Substitutions in a minibinder against Peptidase E

Target, Peptidase E from Flavobacterium branchiophilum: MNKKKILIIITASLLLCFNMHKFYVSMYQINFVPQKKQVQITCRLFIDDLNEVLYKKHHIKTLIGDTSETKEASVLLKNYLFENIKITINGTPKNMVFHLKEIEDDVLICYLKIVDIQTIKKIEIENKSFLELHPDQQNIIQTQINNQKKTLLFTNTYFKEVIKY

Starting minibinder: MREFTEEELEEAKEAGLEAAEEAADDPDDLEILQAVTRAAERELARLAGDDDDDDDDYYVMARFERSGDDLTGPVYIFRDREFN

Structure prediction before any mutation:
């Protein structure tokens, strides 16, 4: 194979790589509801990314969103969210409770909550979800706390932030 | 909270797709996603008769795939729901 044919093959391969990519996004809401003394967290996750990351970590095909969803899927999902999303309020790390989940199209919506929260003077948010799966993952976090709305962008190089009120 | 018809939601998704096409040259995926979100939310506000871009009742999400100059994929509009 001559040098011109090799160059053409290499160039065509490079063009295909640069022109074909998926947007990697997940979306999170973190809302303080003082009337309920709760912080409510809503996670919107693409089901295929979730099944892929759980397979990468555990070598288990969870098949979330399918009638063949495995019995391990719920435990692996909950553990994944609790390991990758960490909330600290007023200097104290808080445990999240998994409230419920639902599916809309190809999106899994997970509802988590933190109970017994009277006031928030500062909140630390860490979210590492899917960062091990996609180098260009973008986790969009929208907060509504103490009548202040913020949008945070978390990436592989920036996945923790502190907000003071 | 305003309930939109399926047709109204499709109009807002279409506005988001038009914004994606206008922003398709941007190499920053987040800038494209934000343009889609703003356009869809603006259309929802117009359909509601509300000029306020801060409509918290709905969330816009997009999943695009780029192949050459083509940007394809769905726009999602989710209703924000309070936990009971």
């Amino acid at each position: 194979m001559n040098k011109k044919k090799i160059l053409i093959i290499i160039t065509a391969s490079l063009l295909l790589c640069f022109n074909m990519h998926k947007f990697y996004v997940s979306m999170y809401q973190i809302n303080f509801v003082p009337q309920k003394k709760q912080v409510q967290i809503t996670c919107r996750l693409f089901i295929d990314d979730l099944n892929e990351v759980l397979y990468k970590k555990h070598h288990i095909k969870t098949l979330i969103g399918d009638t063949s969803e495995t019995k391990e899927a719920s435990v692996l999902l909950k553990n994944y969210l609790f390991e990758n999303i960490k909330i600290t309020i007023n200097g104290t790390p808080k445990n999240m409770v998994f409230h419920l989940k639902e599916i809309e199209d190809d999106v899994l919506i997970c509802y988590l909550k933190i109970v017994d929260i009277q006031t928030i003077k500062k909140i630390e948010i860490e979210n590492k979800s899917f960062l091990e799966l996609h180098p260009d993952q973008q986790n969009i976090i929208q907060t509504q706390i103490n009548n202040q709305k913020k949008t945070l962008l978390f990436t592989n190089t920036y996945f923790k932030e502190v907000i003071k009120y | 909270m305003r309930e939109f018809t399926e047709e109204e939601l499709e109009e807002a998704k279409e506005a988001g797709l038009e914004a994606a096409e206008e922003a398709a040259d941007d190499p920053d995926d987040l800038e494209i996603l934000q343009a889609v979100t703003r356009a869809a939310e603006r259309e929802l506000a117009r359909l509601a008769g509300d000029d306020d871009d801060d409509d918290d009742d709905y969330y816009v999400m997009a999943r695009f795939e780029r192949s050459g100059d083509d940007l394809t994929g769905p726009v999602y509009i989710f209703r924000d729901r309070e936990f009971n």

All structures and changes in binding here are computed predictions, with none measured.

Round 1. E65R+Y76R+F83L alters the starting design, the first reference. Binder Glu65 touches target Lys22, Tyr76 lies against Phe46 and Asp105 to Val107, and Phe83 against Gln40, His99, Tyr111 and Leu112. Following these substitutions, the binder is predicted to bind far less tightly. No reliable pose emerges, so the cause is unresolved.

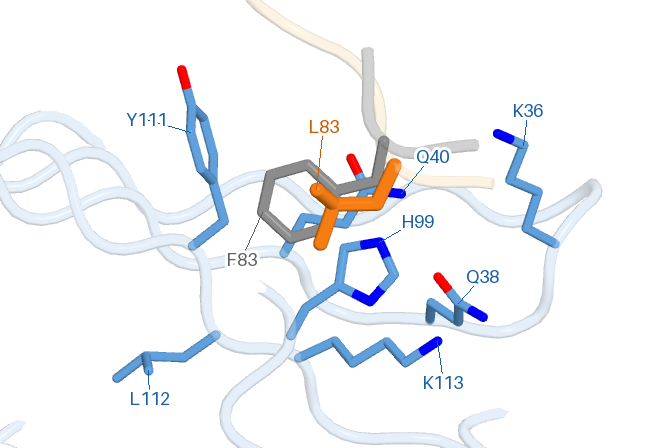
F83L near target His99, Tyr111 and Leu112, with the old side chain gray, the new one orange and target residues blue. These views use one predicted model apiece and draw its polar contacts as dashes; a bond that most other predictions lack is treated as absent in the text.

Round 2. Y59T+E65T changes the binder's first strand, where Tyr59 contacts target Gln29, Arg44 and Gln142, and Glu65 contacts Lys22. The predicted effect is favorable, making this the reference. Thr59 keeps the hydrogen bond to Gln29, Thr65 still meets Lys22, and binder Asp80 gains a salt bridge to Arg44. Threonine's preference for strands may help at either position.

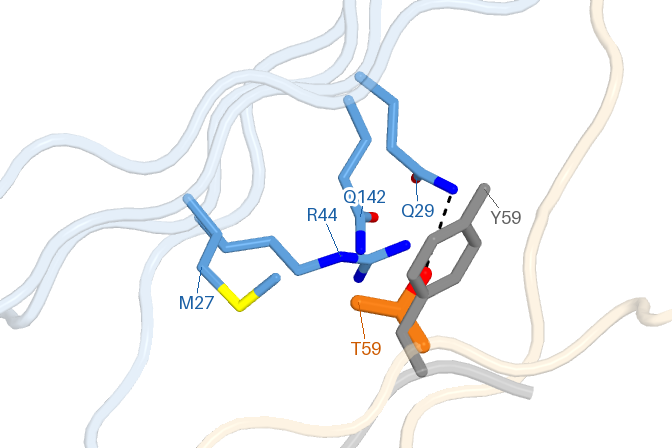
Y59T beside target Met27, Gln29 and Arg44.

Round 3. I32L+F83I replaces the binder's helical Ile32, against target Phe23, and Phe83, in the loop by Tyr111 and Leu112. Engineered into the reference, the pair loosens predicted binding. Leu32 still reaches Phe23, but binder Leu33 leaves it, and Ile83 misses Leu112. Either change could be responsible.

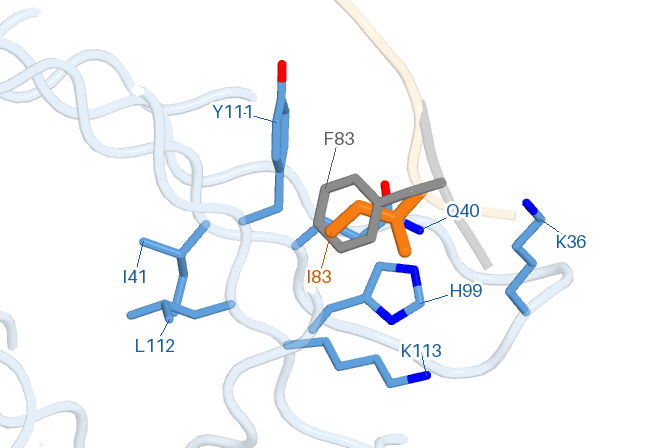
F83I near target His99, Tyr111 and Leu112.

Round 4. M61S+R63N+E82Q replaces binder Met61, on target Val25 to Met27, Arg44 and Phe46; Arg63, paired with Asp48, Asp49 and Asp106; and Glu82, grazing Lys36. All told, the variant is expected to bind much more weakly. The pose shifts, Ser61 retains only Met27, and Asn63 forms no salt bridges. Losing nonpolar bulk and positive charge together probably undermines the strand.

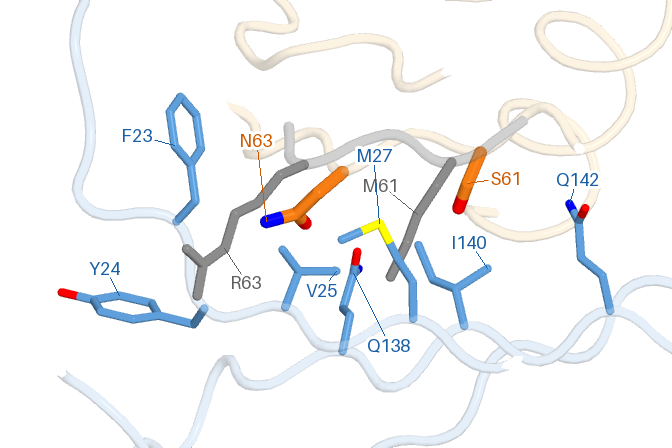
R63N and M61S near target Phe23, Val25 and Met27, with the old binder laid onto the new pose.

Round 5. T59I+R66F changes binder Thr59, hydrogen-bonded to target Gln29, and Arg66, against His21. The modelled binder now holds the target less tightly. Phe66 adds contact with Phe23, but Ile59 cannot hydrogen-bond to Gln29, and binder Asp80 loses Gln29 and Arg44. Disruption of this polar cluster is a plausible cause.

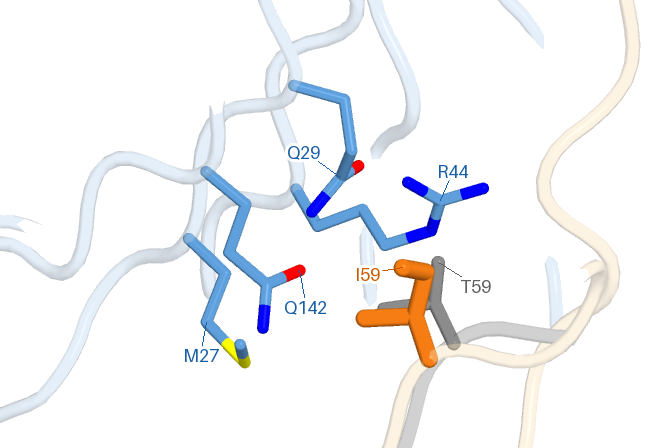
T59I beside target Gln29 and Arg44.

Round 6. D29V+R63K replaces binder Asp29, hydrogen-bonded to target His21 and Gln138, and Arg63, among the target's aspartates. The computed effect is unfavorable. Val29 forfeits the hydrogen bonds, while Lys63 keeps Asp48 and Asp106 but misses Asp49. Either polar loss may matter.

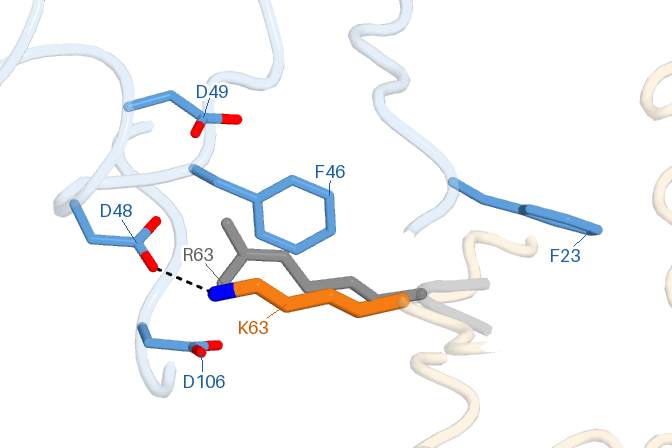
R63K near target Asp48, Asp49 and Asp106.

Round 7. P74K+F83L changes binder Pro74, a second-strand residue without a steady target partner, and Phe83, by target Tyr111 and Leu112. The pair tightens predicted binding and becomes the reference. Lys74 forms a salt bridge with Asp105, while Leu83 keeps its backbone hydrogen bonds but touches less of the target. The new charge pair is the likelier benefit.

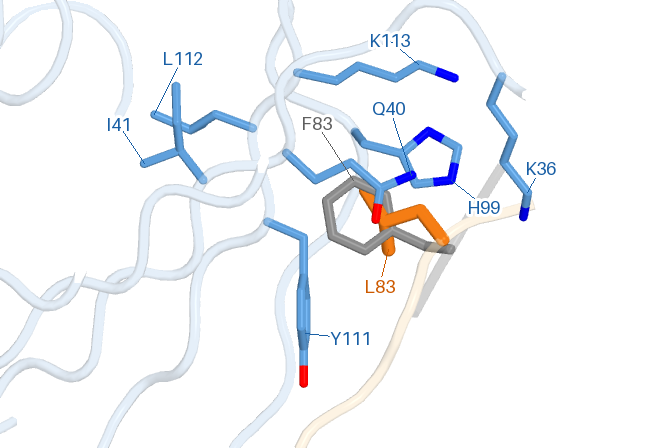
F83L near target Gln40, His99 and Tyr111.

Round 8. D80N+L83F replaces binder Asp80, linked to target Gln29 and Arg44, and Leu83, against Gln40, His99 and Tyr111. Overall, the variant is predicted to bind about as strongly, and the reference stays. Asn80 hydrogen-bonds to both of the aspartate's partners, and Phe83 regains Leu112. A neutral polar group may suffice at 80.

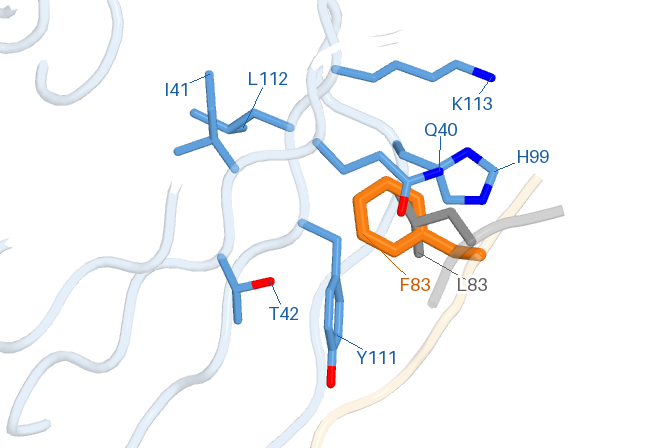
L83F near target Tyr111 and Leu112.

Round 9. K74Y+F78T changes binder Lys74, paired with target Asp105, and Phe78, spanning Arg44, Glu104, Val107 and Ile109. Following this change, the binder is expected to bind less tightly. Tyr74 finds no steady partner, and Thr78 trades packing on Arg44 for a hydrogen bond. The missing charge and missing ring could both contribute.

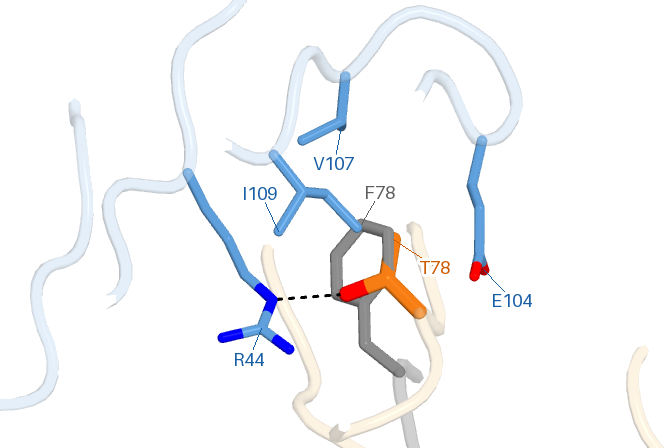
F78T by target Arg44, Glu104, Val107 and Ile109.

Round 10. L33M+F64Y+L83Y replaces binder Leu33 and Phe64, both on target Phe23, and Leu83, by Tyr111. The prediction shows essentially no effect, so the reference stands. Met33 adds Ile140, Tyr64 keeps Phe23, and Tyr83 hydrogen-bonds to the backbone of Ile41 and Leu112. Binder Ile32 and Leu71 leave Phe23, perhaps offsetting these gains.

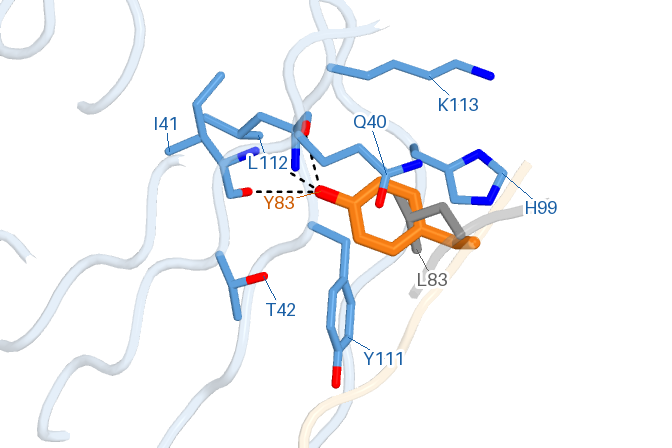
L83Y near target Ile41, Tyr111 and Leu112.

Round 11. L33N+T59I+F78Y changes binder Leu33, on target Phe23; Thr59, bonded to Gln29; and Phe78, on Val107 and its neighbors. Built into the reference, the set greatly loosens predicted binding. Asn33 leaves Phe23, Ile59 lacks the hydrogen bond, Tyr78 misses Val107, and binder Asp80 loses Arg44. Several poor matches in polarity probably add up.

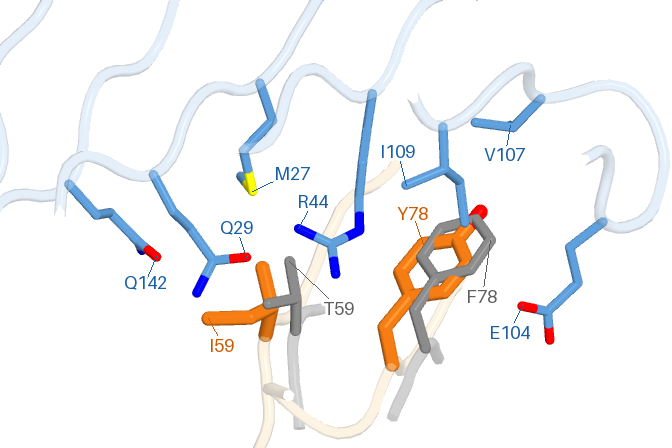
F78Y and T59I near target Gln29, Arg44 and Val107.

Round 12. R66H+D80R replaces binder Arg66, alongside target His21, and Asp80, linked to Gln29 and Arg44. On balance, the modelled variant binds more weakly. His66 keeps the backbone pairing and adds Phe23, but Arg80 only brushes its neighbors. Placing a positive charge beside Arg44 is the likely problem.

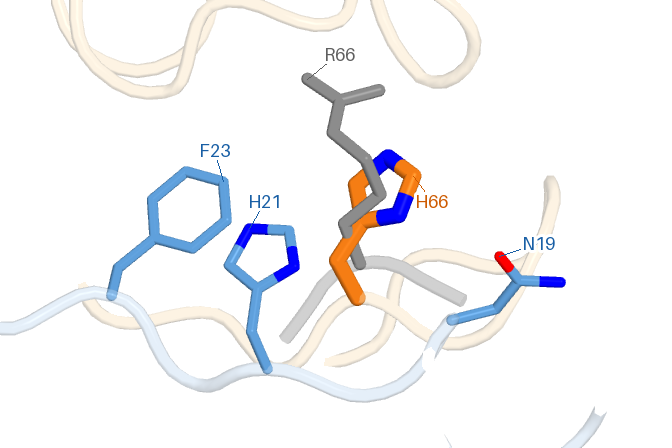
R66H beside target His21 and Phe23.

Round 13. L30I+M61L+F64W changes binder Leu30, on target Leu153; Met61, on Ser26, Met27, Arg44 and Phe46; and Phe64, on Phe23. The binder is now predicted to bind more tightly and becomes the reference. Ile30 additionally reaches Phe23, Gln138 and Ile140, Leu61 sits on Val25, Met27 and Phe46, and Trp64 retains Phe23. A better nonpolar fit seems likely, though no single substitution can be credited.

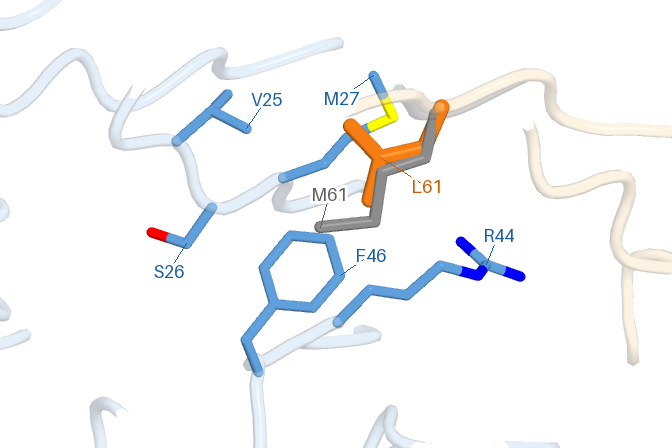
M61L against target Val25, Met27 and Phe46.

Round 14. L71I+D80N replaces binder Leu71, now without steady target contact, and Asp80, paired with target Arg44. The computed effect is negligible, and the reference is kept. Ile71 also lacks a partner, while Asn80 hydrogen-bonds to Arg44, again suggesting that the negative charge is dispensable.

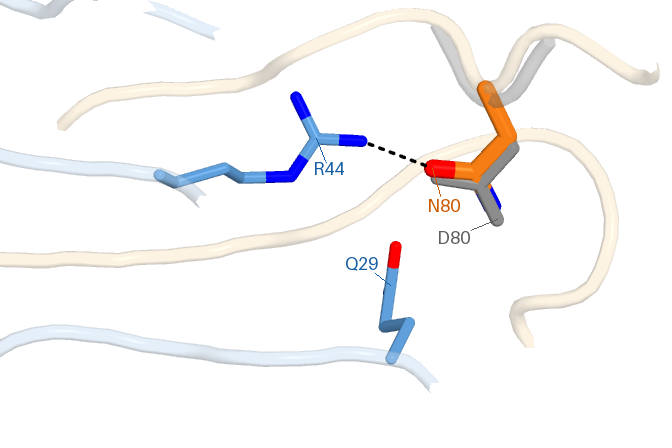
D80N near target Gln29 and Arg44.

Round 15. E18A+L33F+S67I changes binder Glu18, which has no steady target contact; Leu33, on target Phe23; and Ser67, grazing Asn19 and Met20. The set roughly preserves predicted binding and is not carried forward. Phe33 adds Met27 and Ile140, and Ile67 rests on Met20. These gains may be cancelled as binder Ile30 leaves Ile140 and Arg66 stops packing against His21.

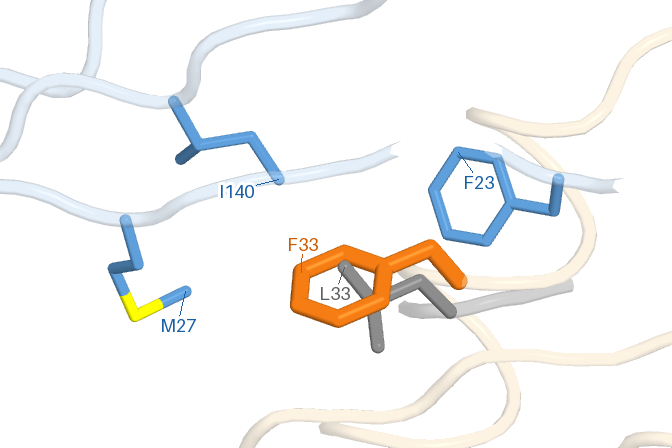
L33F by target Phe23, Met27 and Ile140.

Round 16. S67I+E82K replaces binder Ser67, just short of target Met20, and Glu82, paired with Lys36. Altogether, the variant is expected to bind much as before, leaving the reference in place. Ile67 meets Met20 and Lys82 loses the salt bridge, so the effects are either small or offsetting.

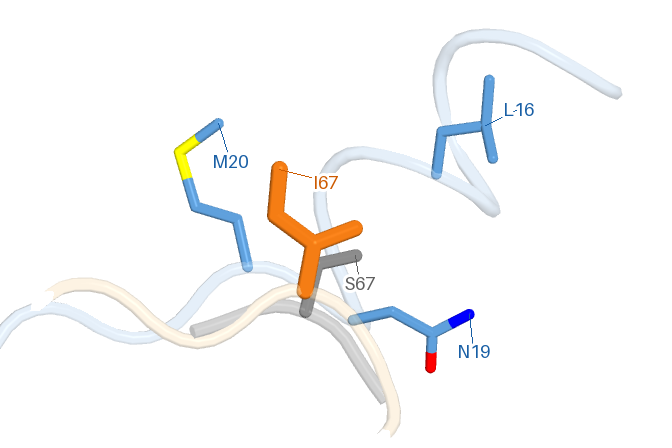
S67I near target Asn19 and Met20.

Round 17. K74N+F78Y changes binder Lys74, paired with target Asp105, and Phe78, over Arg44, Glu104, Val107 and Ile109. With this pair, the binder is predicted to bind less tightly. Tyr78 keeps the same neighbors, while Asn74 loses Asp105. The broken salt bridge is the visible explanation, although the added hydroxyl may also cost something.

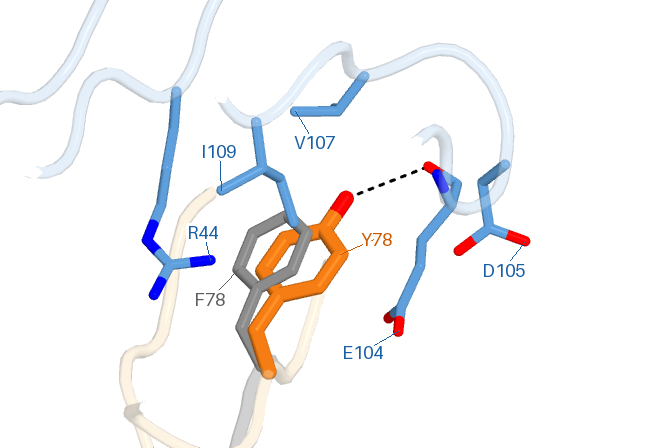
F78Y by target Arg44, Val107 and Ile109.

The best design comes from round 13 and carries L30I+Y59T+M61L+F64W+E65T+P74K+F83L. It is predicted to bind far better than the start, with a confidently modelled interface.

Final sequence: MREFTEEELEEAKEAGLEAAEEAADDPDDIEILQAVTRAAERELARLAGDDDDDDDDYTVLARWTRSGDDLTGKVYIFRDRELN

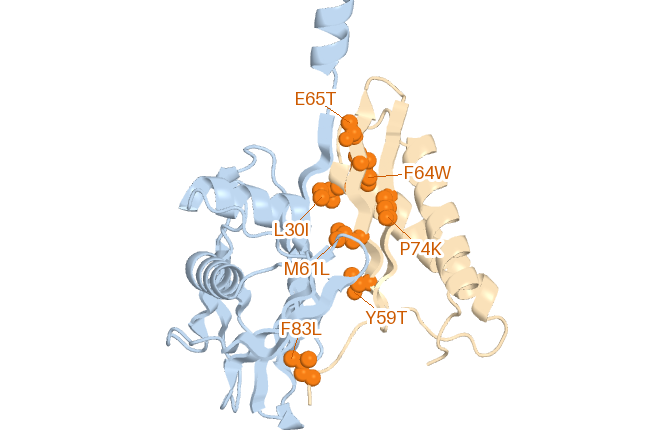
The final complex, with the target pale blue, the binder pale orange and side chains that differ from the start as orange spheres.

The predictions favor a binder whose strand pairs, through the backbone at 64 and 66, with target Phe23 and His21. Nonpolar side chains cover this region: binder Ile30, Leu33 and an aromatic at 64 meet Phe23, while Leu61 covers Val25, Met27 and Phe46. Binder Tyr76 and Phe78 extend that cover over target Val107 and Ile109.

Around this core, the predictions favor matched polar groups. Binder Arg63 and Lys74 face target Asp48, Asp106 and Asp105, Asp29 bonds to His21, Thr59 bonds to Gln29, and aspartate or asparagine at 80 meets Arg44. Binder position 83, anchored through its backbone to target Lys36 and Gln40, accepts leucine, phenylalanine or tyrosine.

The models argue against small polar residues at binder positions 33 and 61, isoleucine at 59, arginine at 80, loss of positive charge at 63 or 74, and replacing Phe78 with threonine or tyrosine. Because every round combines substitutions, each preference remains an inference.